Mutational analysis of a minibinder against a helix-turn-helix protein

The target is a helix-turn-helix domain-containing protein from Staphylococcaceae.

Target sequence: MKEIDETLIYVGKRLKDNREKLMYSQDEVSRRTNIPRIYISKIENGKLKEVKFKVLFKLCDFYRIKLSKILDEINL

Starting binder sequence: NKSRKLTKKERERLVKKLKKLARIIEFLISLKNQFIAEGGGSPEDEELLRALENMLDDMERRYDEIKNILKAQ

All structures and binding outcomes described here are computational predictions, not measurements.

(1) The first variant of the starting binder is Arg23Tyr + Glu38Val + Leu52Lys. On the target, Arg23 forms salt bridges with Glu3 and Glu6, Glu38 hydrogen-bonds to the Phe53 backbone, and Leu52 lies against Phe53 and Phe57. The mutations are predicted to destabilize the complex severely, and the starting binder is retained. No reliable binding arrangement emerges. A lysine charge beside aromatic rings is one plausible cause, but the effects cannot be separated.

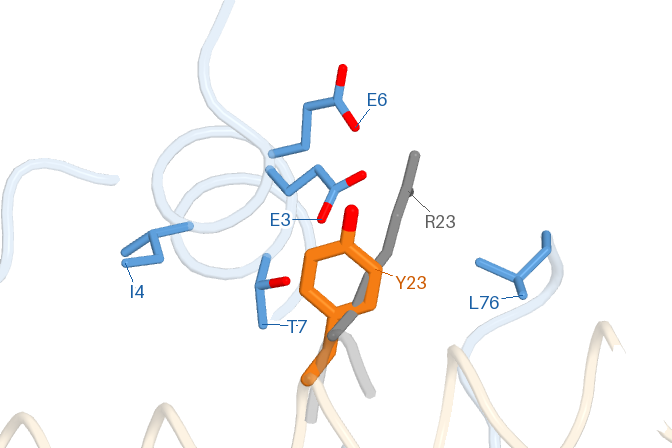
Arg23Tyr overlaid on the earlier design's pose near target Glu3 and Glu6, with the old side chain gray, the new one orange and target residues blue. These views use one predicted model apiece and draw its polar contacts as dashes; a bond that most other predictions lack is treated as absent in the text.

(2) Lys20Arg + Asp45Glu + Leu48Met involves both binder helices. Lys20 hydrogen-bonds to the target backbone at Asp72 and Ile74, Asp45 grazes target Lys54, and Leu48 rests against Lys54 and Phe57. Predicted stability is essentially unchanged, and the variant is set aside. The longer Glu45 forms a salt bridge with Lys54 and Met48 keeps the leucine's partners, but Arg20 loses the backbone bonds. Gain and loss may cancel.

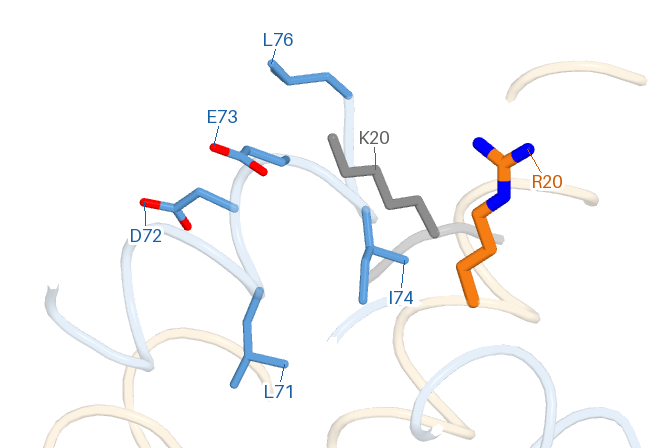
Lys20Arg with target Asp72, Ile74 and Leu76.

(3) Lys19Arg exchanges a residue in the binder's first helix that makes no lasting contact with the target. The mutation is predicted neither to stabilize nor to destabilize the complex, and is not kept. Arginine likewise finds no steady partner, as might be expected when the charge is conserved at the margin of an interface.

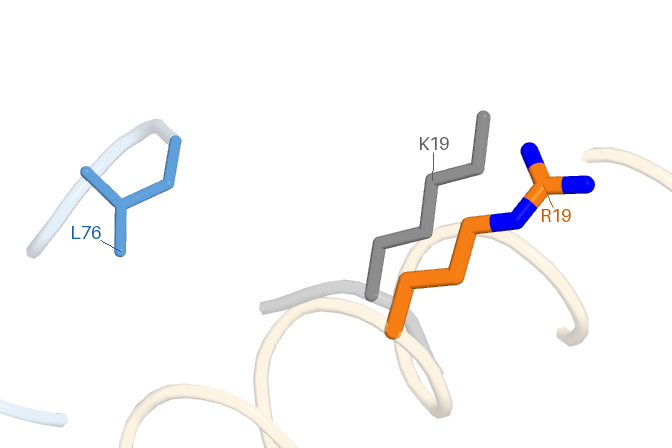
Lys19Arg with target Leu76.

(4) Leu48Tyr replaces the second-helix leucine that rests against target Lys54 and Phe57. This mutation is predicted to stabilize the complex, and the variant becomes the best design so far. Tyrosine has the same partners, so no new contact explains the gain. Its broad ring may simply fit the phenylalanine and the aliphatic stem of the lysine better.

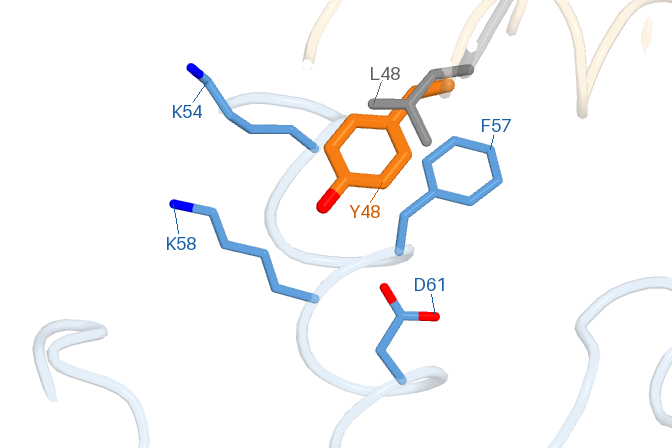
Leu48Tyr with target Lys54, Phe57 and Asp61.

(5) Lys20His + Ser30Leu alters the lysine bonded to the backbone of target Asp72 and Ile74, and a serine that only brushes target Ile4 and Phe53. Relative to the best design so far, the pair is predicted to destabilize the complex and is discarded. Leu30 gains contact with Ile4, while His20 meets Asn75 in place of the lysine's partners. Histidine may be too short to hold the target's C-terminal end, although the leucine could also contribute.

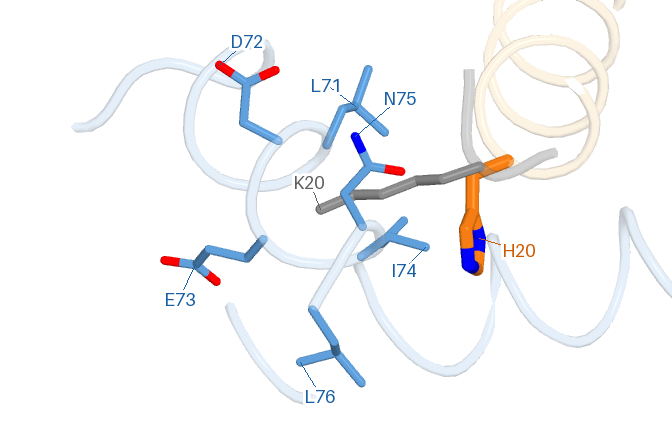
Lys20His with target Asp72, Ile74 and Asn75.

(6) In Arg23Tyr + Met55Ile, the outgoing arginine touches target Glu3 and Leu76 and pairs with Glu6, while the methionine spans target Phe57, Leu67 and Ser68. The variant is predicted to be destabilizing and is dropped. Tyr23 stays against Glu3 and Leu76 without the salt bridge, and Ile55 no longer reaches Phe57. The shorter, branched isoleucine may fill this hydrophobic site less well, though neither mutation is tested alone.

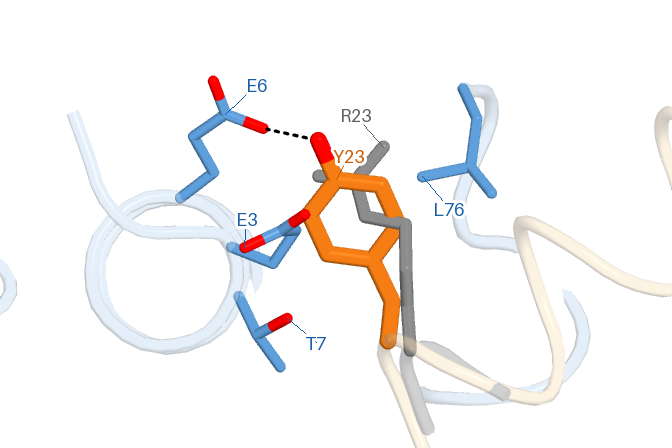
Arg23Tyr with target Glu3, Glu6 and Leu76.

(7) Ile24Met + Glu38Gln + Leu52Tyr changes an isoleucine against target Leu71, the glutamate bonded to the target's Phe53 backbone, and a leucine now only skimming target Phe57. A large destabilization is predicted, so none is retained. The binder cannot be placed with confidence. As in variant 1, positions 38 and 52 change together; position 52 may lack room for a tyrosine ring, but this remains conjecture.

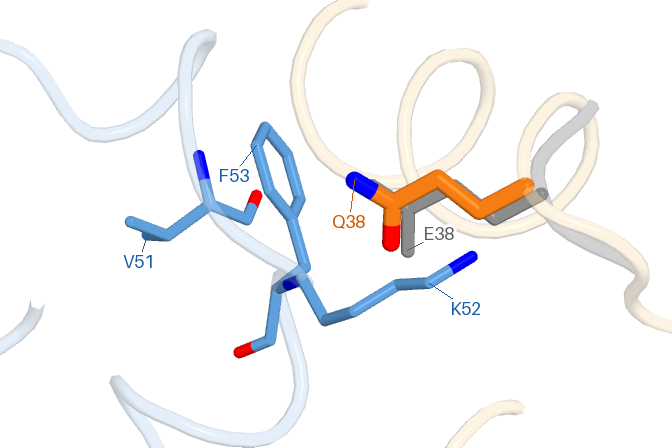
Glu38Gln overlaid on the earlier design's pose, with target Val51, Lys52 and Phe53.

(8) Glu26Gln + Phe27Gln + Leu31Trp lies along the binder's first helix. Glu26 sits near the like charge of target Glu3, Phe27 contacts target Thr7, Leu8 and Leu71, and Leu31 meets target Phe53. Together they are predicted to destabilize the complex, and the best design so far stands. Trp31 spreads across target Leu8, Leu48, Phe53 and Leu56, but Gln27 loses Thr7 and Leu71. A polar amide in this hydrophobic site probably costs more than the tryptophan and the relieved repulsion return.

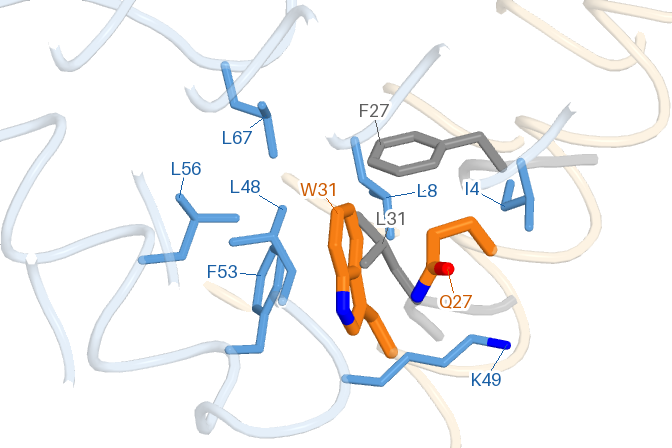
Leu31Trp and Phe27Gln with target Leu8, Leu48, Phe53 and Leu56.

(9) Lys16Arg + Ser30Ala concerns a lysine without a stable target partner and the serine that brushes target Ile4 and Phe53. The predicted effect on the complex is negligible, and neither mutation is adopted. Arg16 only grazes target Leu76, and Ala30 keeps the serine's faint contacts, suggesting that the hydroxyl contributes little.

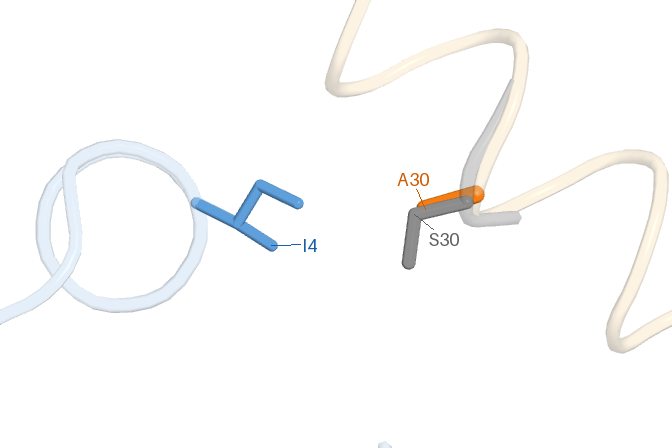
Ser30Ala with target Ile4.

(10) Arg23Asn + Ser30Asn replaces the same serine, along with the arginine that touches target Glu3 and Leu76 and pairs with Glu6. The two asparagines are predicted to stabilize the complex, and both are carried forward. Asn23 hydrogen-bonds to the backbone of Glu3, whereas Asn30 has only marginal contact with Ile4. The Glu6 salt bridge is thus dispensable. A short amide bonded to the backbone may anchor the target's N-terminal end better than a flexible arginine, although the credit cannot be divided.

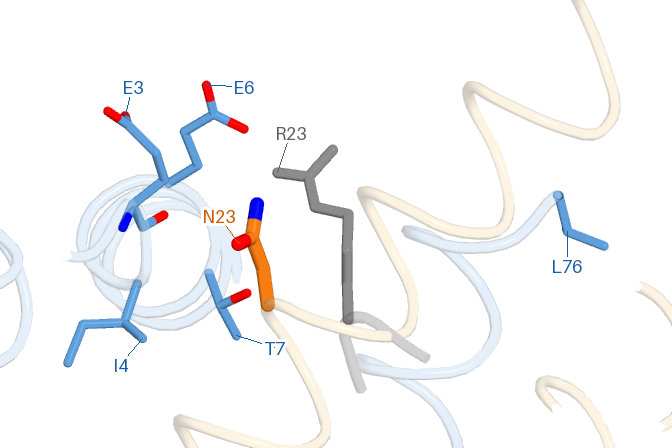
Arg23Asn with target Glu3, Glu6 and Leu76.

(11) The next variant is Lys17Arg + Glu26Gly + Asp45Thr. Lys17 lightly touches target Asn75 and Leu76, Glu26 lies against target Ile4, and Asp45 now forms a salt bridge with target Lys54. Predicted stability rises, making this the best design so far. Arg17 hydrogen-bonds to the Asn75 backbone, Thr45 nestles against Phe53 and Lys54, and Gly26 has no steady contact. Binder Phe27 also gains target Val51 and Leu56, and Asn30 bonds to target Glu50. Removing the glutamate may let the helix settle closer, but any of the mutations could be responsible.

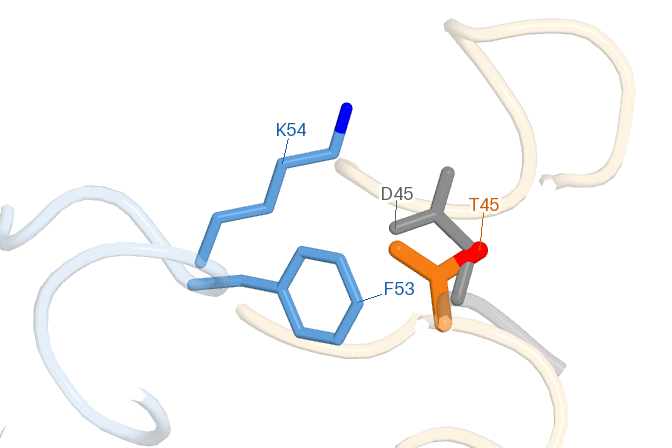
Asp45Thr with target Phe53 and Lys54.

(12) Glu38Pro + Tyr48Lys replaces a glutamate now paired with target Lys54 and a tyrosine that covers target Phe53 and Phe57 while hydrogen-bonding to Asp61. The combination is predicted to destabilize the complex and is not pursued. Lys48 forms a salt bridge with Asp61 and keeps Phe57, but gives up Phe53, and Pro38 has no lasting partner. The new charge pair seems a poor exchange for an aromatic ring, and proline may also distort the end of the first helix.

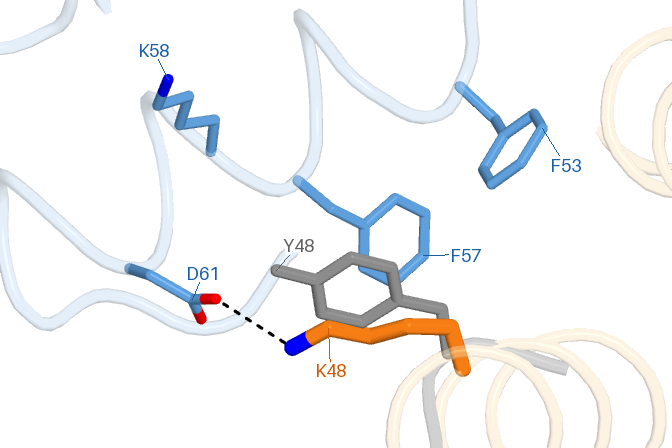
Tyr48Lys with target Phe53, Phe57 and Asp61.

(13) Leu28Ile + Phe35Arg alters hydrophobic residues of the first helix, which contact target Leu71 and Phe53, respectively. The prediction is a strongly destabilized complex, and the variant is abandoned. With no dependable structure, the cause is uncertain. Arginine would bring a bulky charged group against Phe53, and the branching of isoleucine could disturb the fit at Leu71.

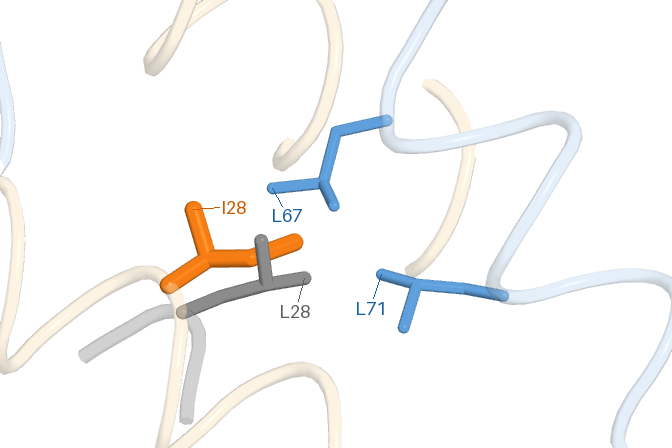
Leu28Ile with target Leu67 and Leu71.

(14) Gln34Trp replaces a glutamine that hydrogen-bonds to the target backbone at Val51 and Phe53 and lies along Lys52. This single mutation is predicted to destabilize the complex greatly, so glutamine stays. Tryptophan sits instead against target Leu48 and Lys49, the backbone bonds vanish, and binder Phe27 loses target Val51 and Leu56. The glutamine amide, which can both donate and accept hydrogen bonds, probably holds this target loop in a way the bulky indole cannot.

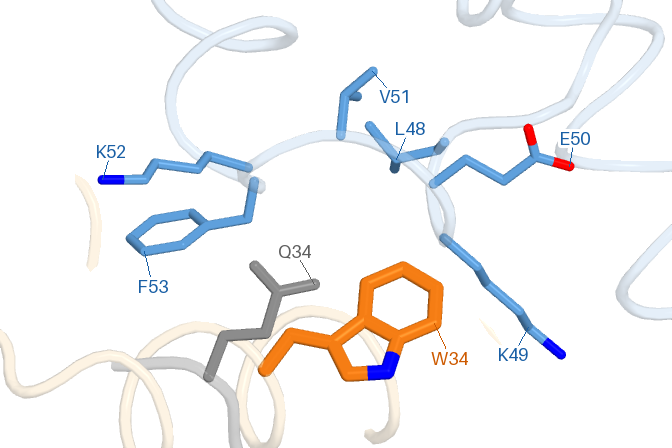
Gln34Trp with target Leu48, Lys49, Val51 and Phe53.

(15) Asn23Gln + Leu31Ile + Tyr48Arg extends across the interface. On the target, Asn23 bonds to Glu6 and the Glu3 backbone, Leu31 contacts Phe53 and Leu56, and Tyr48 meets Phe53, Phe57 and Asp61. A steep fall in stability is predicted, and the best design so far is unchanged. Gln23 loses the hydrogen bonds, Ile31 loses Leu56, and Arg48 pairs with Asp61 but leaves Phe53. These losses probably accumulate; as in variant 12, a salt bridge to Asp61 does not offset them.

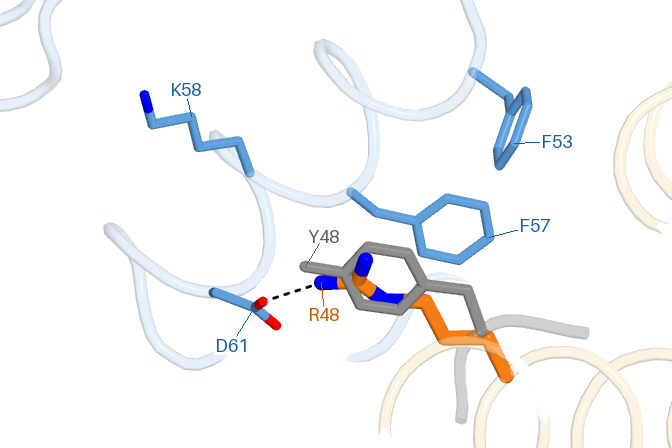
Tyr48Arg with target Phe53, Phe57 and Asp61.

(16) Phe35Ala + Met59Phe changes the first-helix phenylalanine against target Phe53 and the second-helix methionine against target Leu71. The pair is predicted to stabilize the complex, and both mutations enter the best design so far. Each new residue keeps its predecessor's partner, and binder Phe27 additionally reaches target Val11. Position 35 evidently needs no ring. Less bulk there, or a firmer surface against Leu71, may seat the binder better.

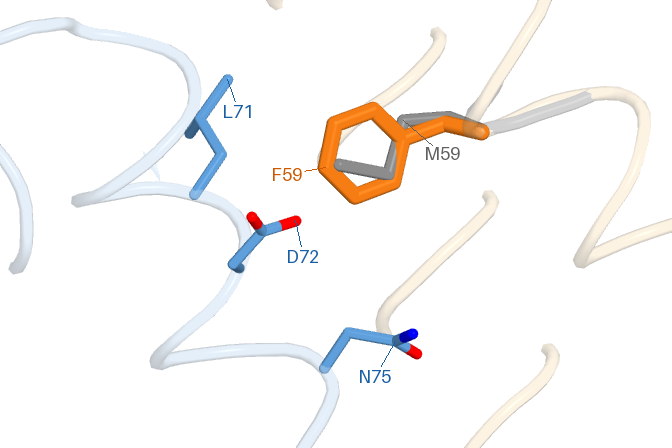
Met59Phe with target Leu71, Asp72 and Asn75.

(17) Lys20Leu + Phe59Leu substitutes the lysine that now rests on target Ile74 and the new phenylalanine at target Leu71. The variant is predicted to be heavily destabilizing and is rejected. Both leucines make only glancing contacts, Leu59 no longer meets Leu71, and binder Phe27 loses target Leu67 and Leu71. Leucine may be too short at either position, loosening the hold on the target's last helix.

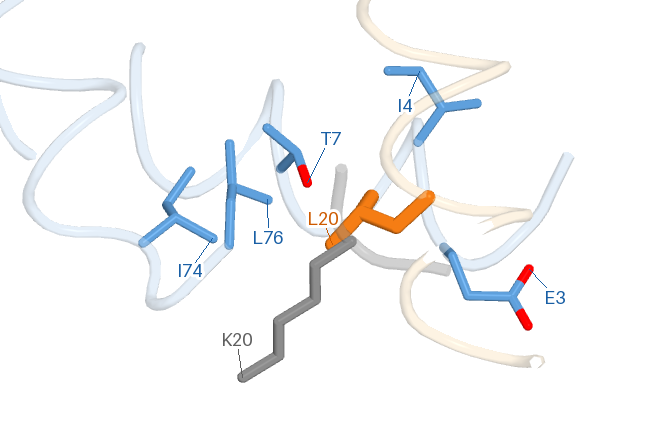
Lys20Leu with target Thr7, Ile74 and Leu76.

(18) Glu38His + Gly40Val changes the glutamate that touches target Phe53 and pairs with Lys54, and a binder loop glycine with no steady target contact. Stability is predicted to remain about level, so neither is carried forward. His38 keeps the same neighbors and hydrogen-bonds to Lys54, while Val40 remains uninvolved. A polar partner for Lys54 appears sufficient, even without a negative charge.

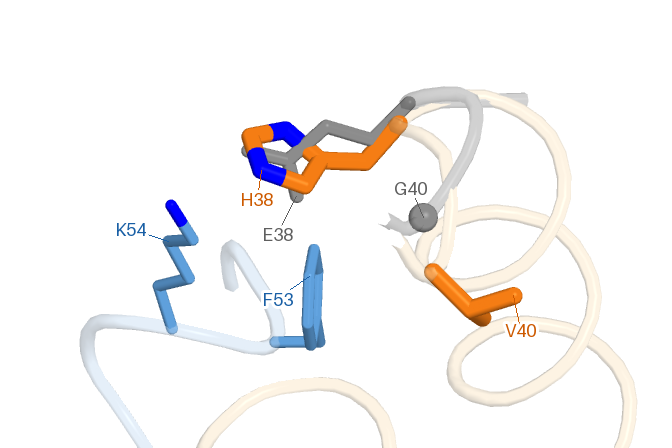
Glu38His and Gly40Val with target Phe53 and Lys54.

(19) Phe27Leu + Gln34Asn shortens the phenylalanine surrounded by target Thr7, Leu8, Val11, Leu56, Leu67 and Leu71, and the glutamine bonded to the target backbone at Val51 and Phe53. These mutations are predicted to destabilize the complex and are not kept. Leu27 retains only Leu8, and Asn34 touches Phe53 without the hydrogen bonds. Similar chemistry apparently cannot make up for lost reach.

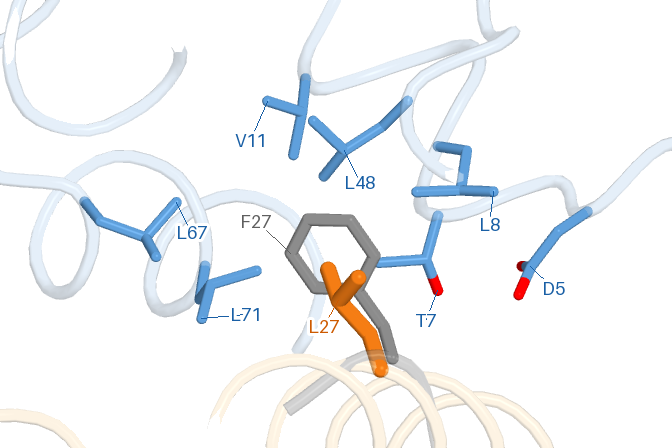
Phe27Leu with target Leu8, Val11, Leu67 and Leu71.

The best design overall is variant 16, predicted to form a far more stable complex than the starting binder. It carries Lys17Arg + Arg23Asn + Glu26Gly + Ser30Asn + Phe35Ala + Asp45Thr + Leu48Tyr + Met59Phe.

Final binder sequence: NKSRKLTKKERERLVKRLKKLANIIGFLINLKNQAIAEGGGSPETEEYLRALENMLDDFERRYDEIKNILKAQ

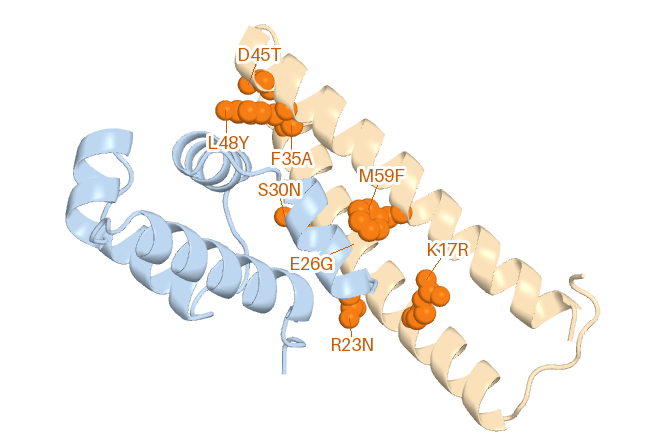
The final complex, with the target pale blue, the binder pale orange and side chains that differ from the start as orange spheres.

The predictions favor a binder that covers this target's hydrophobic face with well-fitted side chains. Binder position 27 suits phenylalanine, reaching among target Leu8, Val11, Leu56, Leu67 and Leu71. Binder Ile24, Leu28 and Phe59 surround target Leu71, while Leu31, Leu52 and Met55 supply nonpolar surface against target Phe53 and Phe57. Position 48 favors tyrosine, which covers both rings and can bond to target Asp61, and alanine suffices at 35.

At the edges, the predictions favor polar groups of the right length: glutamine at binder position 34 for the target backbone at Val51 and Phe53, asparagine at 23 near target Glu3, lysine at 20 beside target Ile74, and glutamate or histidine at 38 for target Lys54.

They disfavor tryptophan at binder position 34 and, less certainly because other mutations came with them, shorter side chains at 20, 27, 34 and 55, leucine at 59, tyrosine at 52, and positive charges at 35, 48 and 52. Close packing and backbone hydrogen bonds appear to matter more to the predicted stability than additional salt bridges.